# Shaping a nanobody against a DUF5640 domain

A phenylalanine at the end of a strand, just before a short alanine-glycine turn, marks this site on a DUF5640 domain-containing protein from Bacilli. Around it lie other aromatic and aliphatic side chains, bordered by charged ones.

Target sequence: MSCFAFFTIFLLTACGASTQDNLQSQKWNVVATNGEAYTASFGQDTITFTFAGISMGFSYSIDGDVLTMERQDSDEGPISFNIEKNSDEYTFTAQTEDVKDQYGDLTLSEAK

Starting nanobody: QVQLVESGGGLVQAGGSLKVSCAASGRNARILAAAWFRQAPGKEREFVSGIYFLDYTEYADSVKGRFTISRDNTKNTVSLQMDSLKPEDTAVYYCAADTPEETDYGEPVRYYYWGQGTQVTVSS

In silico complex, binder last:
């Protein structure tokens, strides 16, 4: 929970949600420019991607507007995206051509 | 329409290695999910290995640790590296892929497209 200058003594701090807090608050439909589509759920330190009953976990962290994730099932190395919020959607733009070729750029929209 | 073409089959001695590849062509012919099956004479076709979303992979127990499936989205190919080959691996190997378009339920039709097969023969 990110708190700013508004935390008062008697309140449990009324803060604006961080990017990570907002991502964690709900499930997301993901559409990737590589042609894939799946859902994403953000936990404390793991993103779970799900399609057709198969789930894949990636460890992740967010620093500023950069998301970095790593596959838990291999030593592929870090996968990084720039985060942009547009209304109720997020766009994760691949930082390198290799990431874009393999994973694409991602658009996240609210899942029902 | 997607067309799948296998290549790389051949004759190899036991303990050897072989790589078979599957290339897709046609309008919107990206291989997002694909699998290898094999059929030996007198036997039922069996699953060998598959690759799915986010490069999730599966292997039949009989080939796990010896075979490696991989995908190259830029070349629109799926490959199967077969190491430590045994005579029991002798079969026609088929590439199969899901439809590139979703059904009314938002999922592709599994293993809709099939290649012609490529013969792999492992001599003792």
């Amino acid at each position: 929970m990110s708190c700013f200058a508004f935390f008062t003594i008697f309140l449990l701090t009324a803060c604006g949600a961080s990017t990570q807090d907002n991502l964690q608050s709900q499930k997301w439909n993901v559409v990737a420019t590589n042609g894939e589509a799946y859902t994403a759920s953000f936990g404390q330190d793991t993103i779970t991607f799900t399609f057709a009953g198969i789930s894949m976990g990636f460890s992740y962290s967010i620093d500023g507007d950069v998301l970095t994730m790593e596959r838990q099932d291999s030593d592929e190395g870090p996968i990084s995206f720039n985060i942009e919020k547009n209304s109720d959607e997020y766009t994760f733009t691949a930082q390198t051509e290799d990431v874009k070729d393999q994973y694409g750029d991602l658009t996240l929209s609210e899942a029902k | 329409q997607v067309q799948l073409v296998e290549s790389g089959g051949g004759l190899v001695q036991a303990g050897g290695s072989l790589k078979v590849s599957c290339a897709a062509s046609g309008r919107n012919a990206r291989i997002l999910a694909a699998a290898w099956f094999r059929q030996a004479p007198g036997k039922e076709r069996e699953f060998v290995s598959g690759i799915y979303f986010l490069d999730y992979t599966e292997y039949a127990d009989s080939v796990k640790g010896r075979f490696t499936i991989s995908r190259d989205n830029t070349k629109n190919t799926v490959s199967l590296q077969m190491d430590s080959l045994k005579p029991e691996d002798t079969a026609v190997y088929y590439c199969a892929a899901d439809t590139p378009e979703e059904t009314d339920y938002g999922e592709p039709v599994r293993y809709y497209y099939w290649g012609q097969g490529t013969q792999v023969t492992v001599s003792s």

All structures here are computed, and each effect comes from comparing modelled interfaces, with nothing measured. Residues are numbered sequentially along each chain, without an antibody numbering scheme. Every swap is in the nanobody, and each variant is compared with its parent, the best design up to that point.

## CDR2 and its neighbouring loops

The nanobody's Y52, in CDR2, only grazes the target's E36. What does Y52I do?

Prediction: The variant binds more weakly in the model. I52 packs against the target's I54 and new contacts form elsewhere, but the nanobody's F53 loses the target's M56, and its D55 loses a hydrogen bond to the target's Q102. The tyrosine may help position the loop.

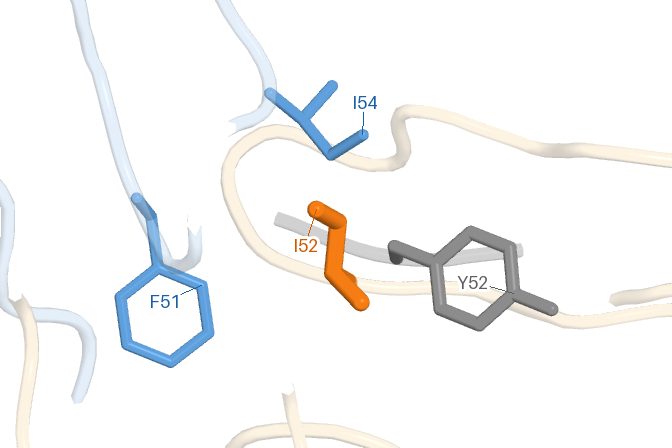
Y52I is shown near the target's F51 and I54, with the old side chain gray, the new one orange and target residues blue. Dashes in these pictures mark polar contacts in a single prediction; a bond that most other predictions lack is treated as absent in the text.

D55, also in CDR2, provides that hydrogen bond to the target's Q102. How does D55G fare?

Prediction: Predicted binding is reduced. Glycine merely brushes the target's E36 and R71. Although the nanobody's L54 gains the target's F58, its R30 loses a hydrogen bond to the backbone of target N34. Lost polar contacts and a floppier loop could both contribute.

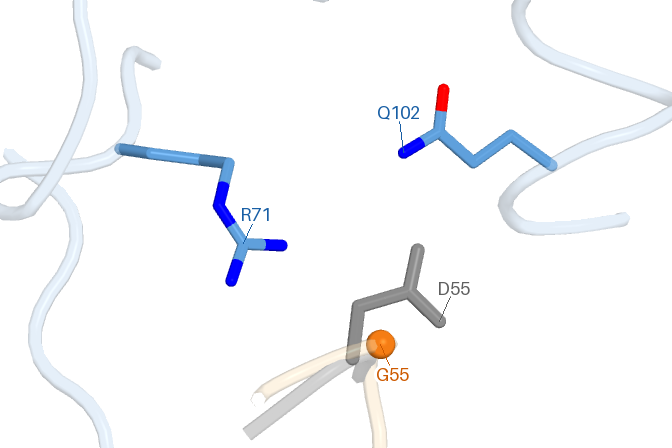
D55G is shown with the target's R71 and Q102.

What follows from combining L32F, L54N, Y56W and P108S? L32 in CDR1 rests on the target's G35, while P108 in CDR3 has no steady partner. L54 packs against the target's Y38, F49 and Y103, with backbone hydrogen bonds to its E36 and R71. Y56 lies on the target's I54 and M56.

Prediction: This is a far poorer predicted binder, with no reliable placement on the target. Polar asparagine among aromatic rings is a plausible cause, but the swaps cannot be separated.

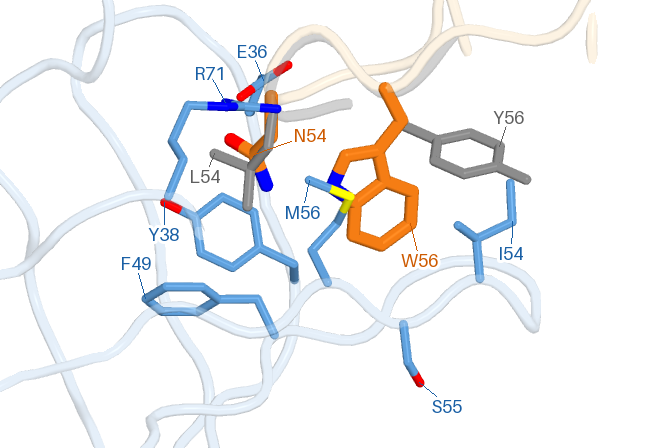
L54N and Y56W are overlaid on the parent's pose, near target residues including Y38, F49, I54 and M56.

What about N28T, D55G, D98R and Y105S together? Of the original residues, only D55 has a steady contact, with the target's Q102. N28 is in CDR1, and D98 and Y105 are in CDR3.

Prediction: The set is expected to hurt, and its pose is uncertain. D55G is unfavorable alone and may be part of the reason, leaving the effects of the others unknown.

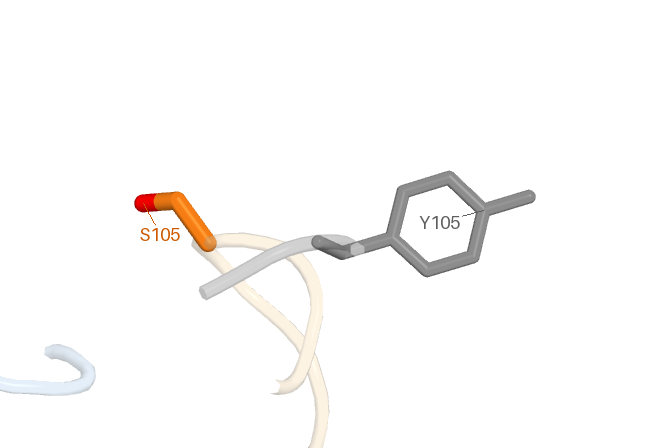
Y105S is overlaid on the parent's pose, with no target residue close enough to draw.

## The target's hydrophobic face

The nanobody's F53 spreads across the target's Y38, F49, T50, F51, I54 and M56. Beside it, L54 meets the target's aromatic rings, while L32 and Y52 touch target G35 and E36, respectively. What happens with L32I, Y52R, F53E and L54A?

Prediction: Predicted binding is greatly reduced, and no dependable pose emerges. The set puts a charge against a greasy surface and shortens the neighbouring leucine, either of which might undermine packing.

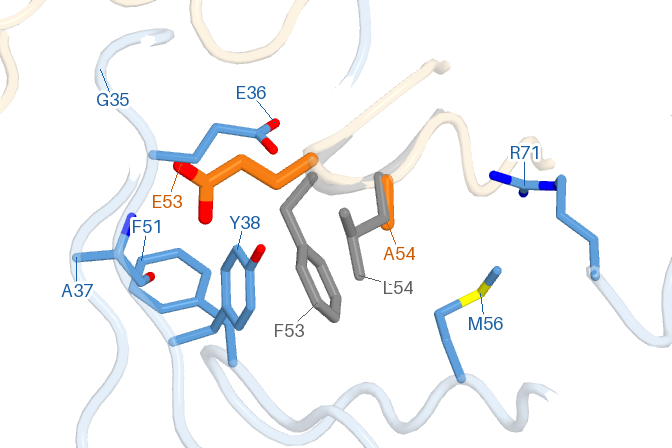
F53E and L54A are overlaid on the parent's pose, near target residues including E36, Y38, F51 and M56.

L54 sits against the target's Y38, F49 and Y103. How does L54I, an exchange of isomers, compare?

Prediction: It is predicted to bind much more weakly, without a settled pose. Isoleucine is similarly hydrophobic but branches next to the backbone. That shape may fit the rings badly or disturb the backbone hydrogen bonds to the target's E36 and R71.

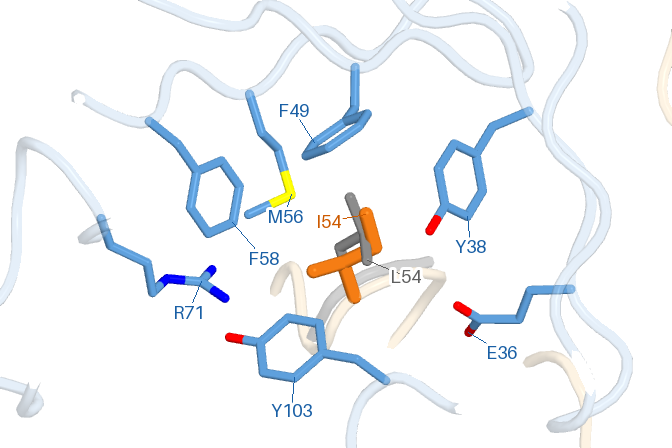
L54I is shown among target residues including E36, Y38, F49, R71 and Y103.

What does F53K do alone, replacing the ring that covers the target's Y38, F51, M56 and their neighbours?

Prediction: The swap is predicted to impair binding severely, and the model finds no convincing arrangement. Burying lysine's charge on this largely nonpolar patch is probably costly.

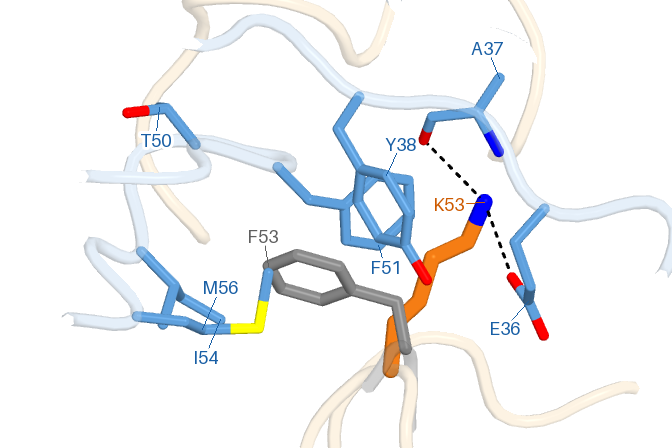
F53K is shown with target residues including Y38, F51, I54 and M56.

How do Y52E, F53V, L54M and E107M fare together? F53 and L54 supply much of the hydrophobic packing, whereas Y52 skims the target's E36 and E107, in CDR3, skims its A52.

Prediction: The variant is a much poorer predicted binder, and its position is unresolved. Positions 53 and 54 remain nonpolar, so their altered shapes or the new charge at 52 could be responsible.

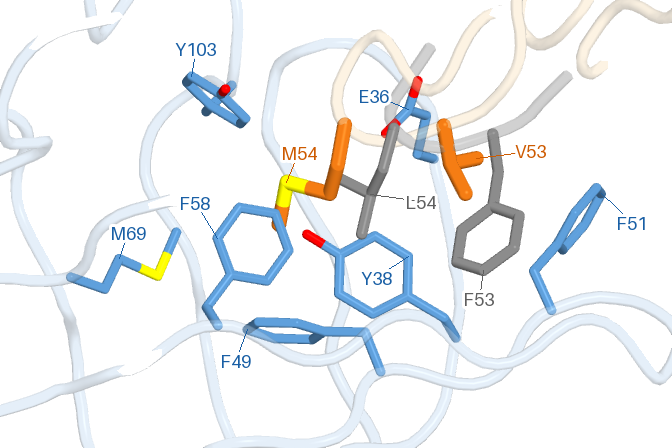
L54M and F53V are shown with target residues including Y38, F49, F51 and Y103.

What comes of D55G, Y56L, T57L and Y105S? D55 bonds to the target's Q102 and Y56 packs on its I54 and M56, while T57 and Y105 have no lasting contacts.

Prediction: These swaps are expected to hurt greatly, and no trustworthy pose results. Losing the ring at 56 may add to the cost of D55G, though that is not tested separately.

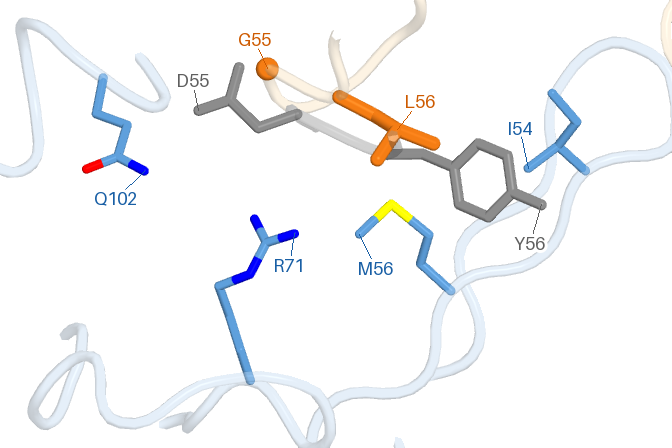
Y56L and D55G are shown with the target's I54, M56, R71 and Q102.

What is the effect of L32Q, F53I, L54F and D55E? In the parent, L32 rests on the target's G35, F53 and L54 cover its hydrophobic face, and D55 bonds to its Q102.

Prediction: The variant is predicted to bind more tightly and becomes the parent, in a shifted pose. Q32 packs on the target's E36 and F51 and hydrogen-bonds to the backbone of its A37. I53 contacts the target's E36, Y38, F51 and M56. F54 keeps the leucine's aromatic partners and adds the target's M56 and F58, while E55 gives up the Q102 bond.

Elsewhere, the nanobody's A33 reaches target F51, its R110 reaches target I54, and its Y56 trades target I54 for D73. Moving the ring from 53 to 54 may fill the surface better, but no single swap can take the credit.

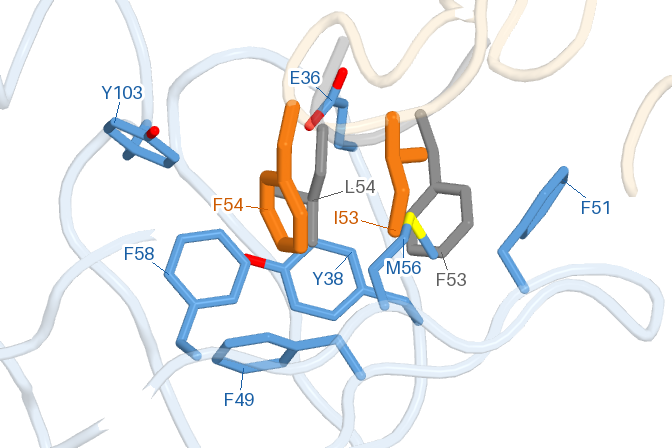
L54F and F53I are shown against the target's E36, Y38, F49, F51, M56, F58 and Y103.

## CDR3 and the surrounding contacts

In this parent, D98 of CDR3 packs against the target's F51. What does D98S do?

Prediction: The swap is expected to hurt. Serine makes no steady contact, the pose moves, and the nanobody's R110 leaves the target's I54, despite some new packing elsewhere. Aspartate may help hold CDR3 against the target.

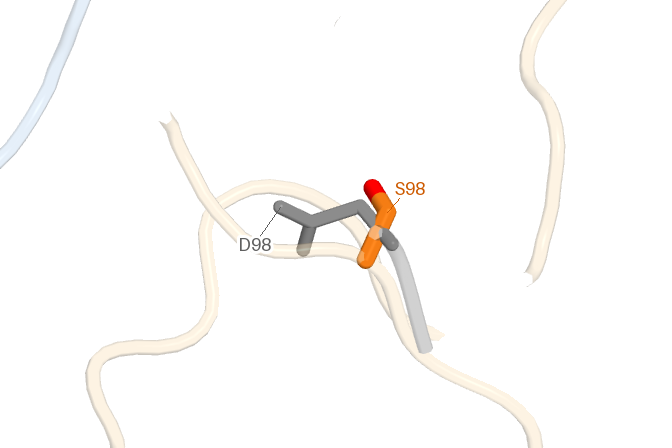
D98S is shown with the parent overlaid on the variant's pose, with no target residue near enough to draw.

The nanobody's Y52 now packs on the target's I54. How does Y52D turn out?

Prediction: Predicted binding is sharply reduced, with no credible pose. A short, charged side chain probably cannot replace the ring's packing or its support for the loop.

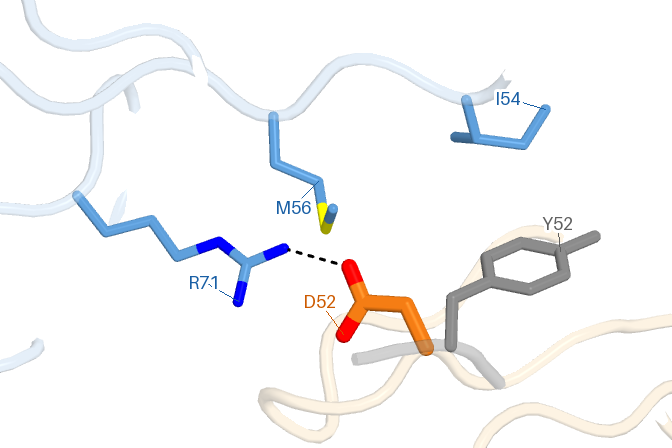
Y52D is shown with the target's I54, M56 and R71.

What about R30Q, Q32M, F54Y and E55Y? In CDR1, R30 and Q32 hydrogen-bond to the backbone of the target's N34 and A37, respectively. F54 sits in the target's aromatic cluster, and E55 grazes its R71.

Prediction: The combination is predicted to impair binding heavily and cannot be placed with confidence. Methionine cannot reproduce glutamine's hydrogen bonding, and a hydroxyl at 54 may be hard to bury, but neither explanation is isolated.

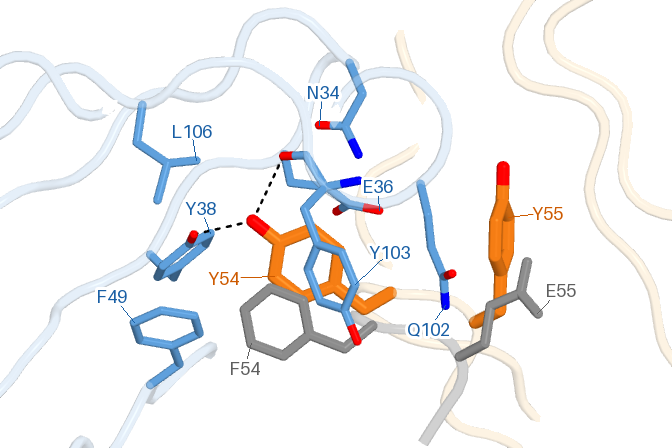
F54Y and E55Y are shown with target residues including Y38, F49, Q102 and Y103.

How do R30A, Y52F, I53V and E55S compare with the parent? R30 holds the target's N34 and E36, Y52 lies on its I54, I53 covers its hydrophobic face, and E55 brushes its R71.

Prediction: This variant is predicted to bind far more weakly. In its shifted pose, V53 keeps the isoleucine's partners and F52 touches the target's F51 and I54, but A30 and S55 make no stable contact. The nanobody's Y56 trades target D73 for I54, which R110 releases. Losing the R30 anchor is one possible cause among several.

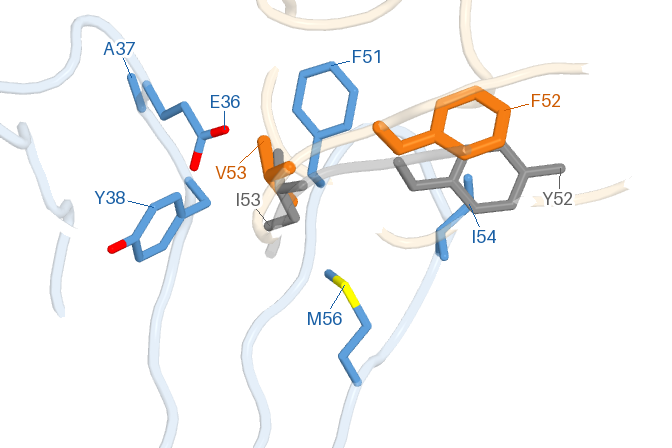
I53V and Y52F are shown with target residues including Y38, F51, I54 and M56.

P108 in CDR3 now rests on the target's F51. What is the effect of P108V?

Prediction: It gives a poorer predicted binder. Valine only grazes the target's A52, and as the pose shifts, the nanobody's Y56 and R110 lose target D73 and I54, respectively. Proline probably offers both a rigid bend and a good surface for the aromatic ring.

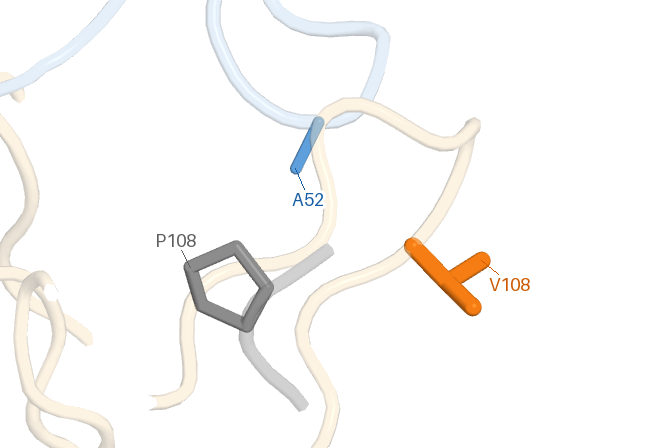
P108V is shown near the target's A52, with the parent overlaid on the variant's pose.

What happens with F54W, E55W, D98Y and P108L? F54 occupies the target's aromatic cluster, E55 skims its R71, and D98 and P108 both meet its F51.

Prediction: Predicted binding is much reduced, and the pose is undetermined. Every replacement is larger, so crowding is a reasonable guess, though its source is unclear.

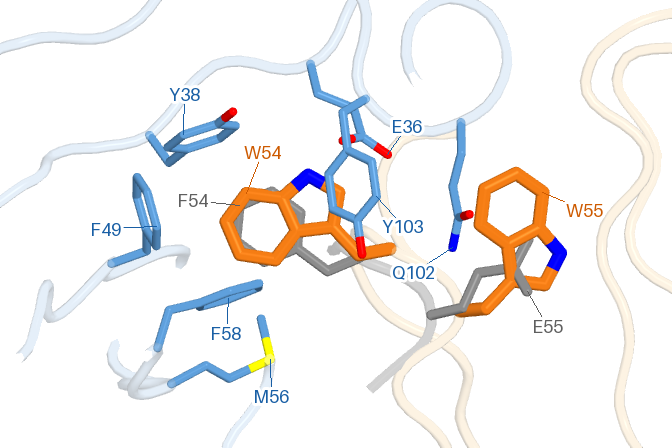
F54W and E55W are shown among target residues including Y38, F49, F58 and Y103.

The nanobody's Y56 packs against the target's M56 and D73. What does removing its hydroxyl with Y56F do?

Prediction: The swap is predicted to improve binding and is carried forward. F56 keeps the same partners, and the nanobody's R30 gains packing on the target's G35. The hydroxyl may be unhelpful beside methionine, but the contacts alone do not explain the gain.

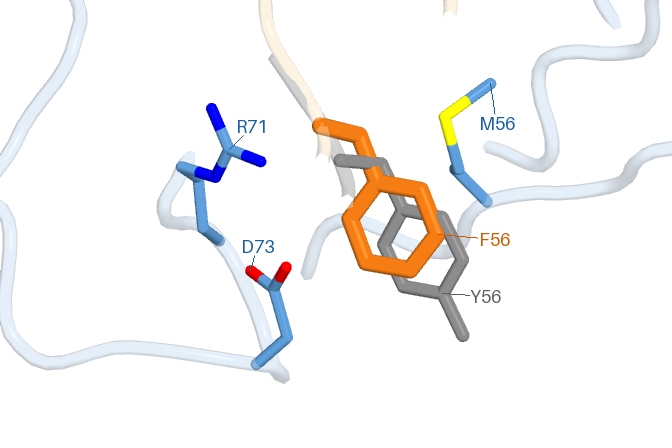
Y56F is shown with the target's M56, R71 and D73.

## What this target wants from a binder

The best design carries L32Q, F53I, L54F, D55E and Y56F. It is a far better predicted binder than the start, although confidence in its modelled interface is only moderate.

Final nanobody: QVQLVESGGGLVQAGGSLKVSCAASGRNARIQAAAWFRQAPGKEREFVSGIYIFEFTEYADSVKGRFTISRDNTKNTVSLQMDSLKPEDTAVYYCAADTPEETDYGEPVRYYYWGQGTQVTVSS

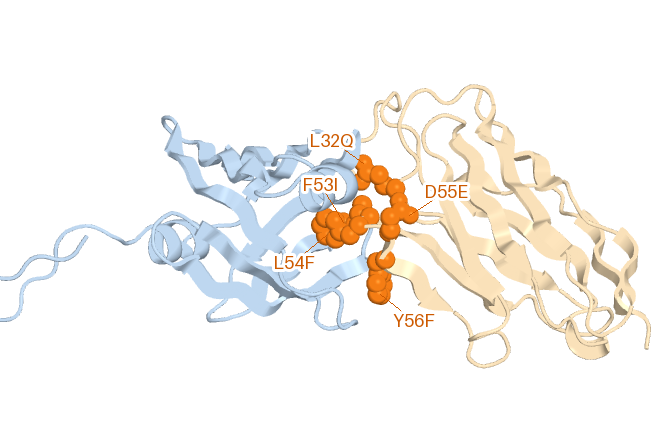
The final complex shows the target in pale blue and the nanobody in pale orange, with side chains that differ from the start as orange spheres.

The predictions favor a closely fitted, nonpolar CDR2. The nanobody's F54 meets the target's Y38, F49, M56, F58 and Y103, and its backbone bonds to target E36 and R71. Beside it, I53 covers the target's Y38, F51 and M56. Tyrosine suits nanobody position 52, and phenylalanine suits 56.

Around this core, the favored design uses polar anchors. Its Q32 and R30 bond to the target's backbone, and its R30 and framework R71 form salt bridges with target E36. In CDR3, D98 and P108 pack on the target's F51, while R110 bonds to the backbone of target A52 and G53.

The predictions argue against charge at nanobody positions 52 and 53, isoleucine at 52 or 54, glycine at 55, serine at 98 and valine at 108. Adding bulk at several positions at once also fares poorly in the models, which favor side chains that match the shape of this surface.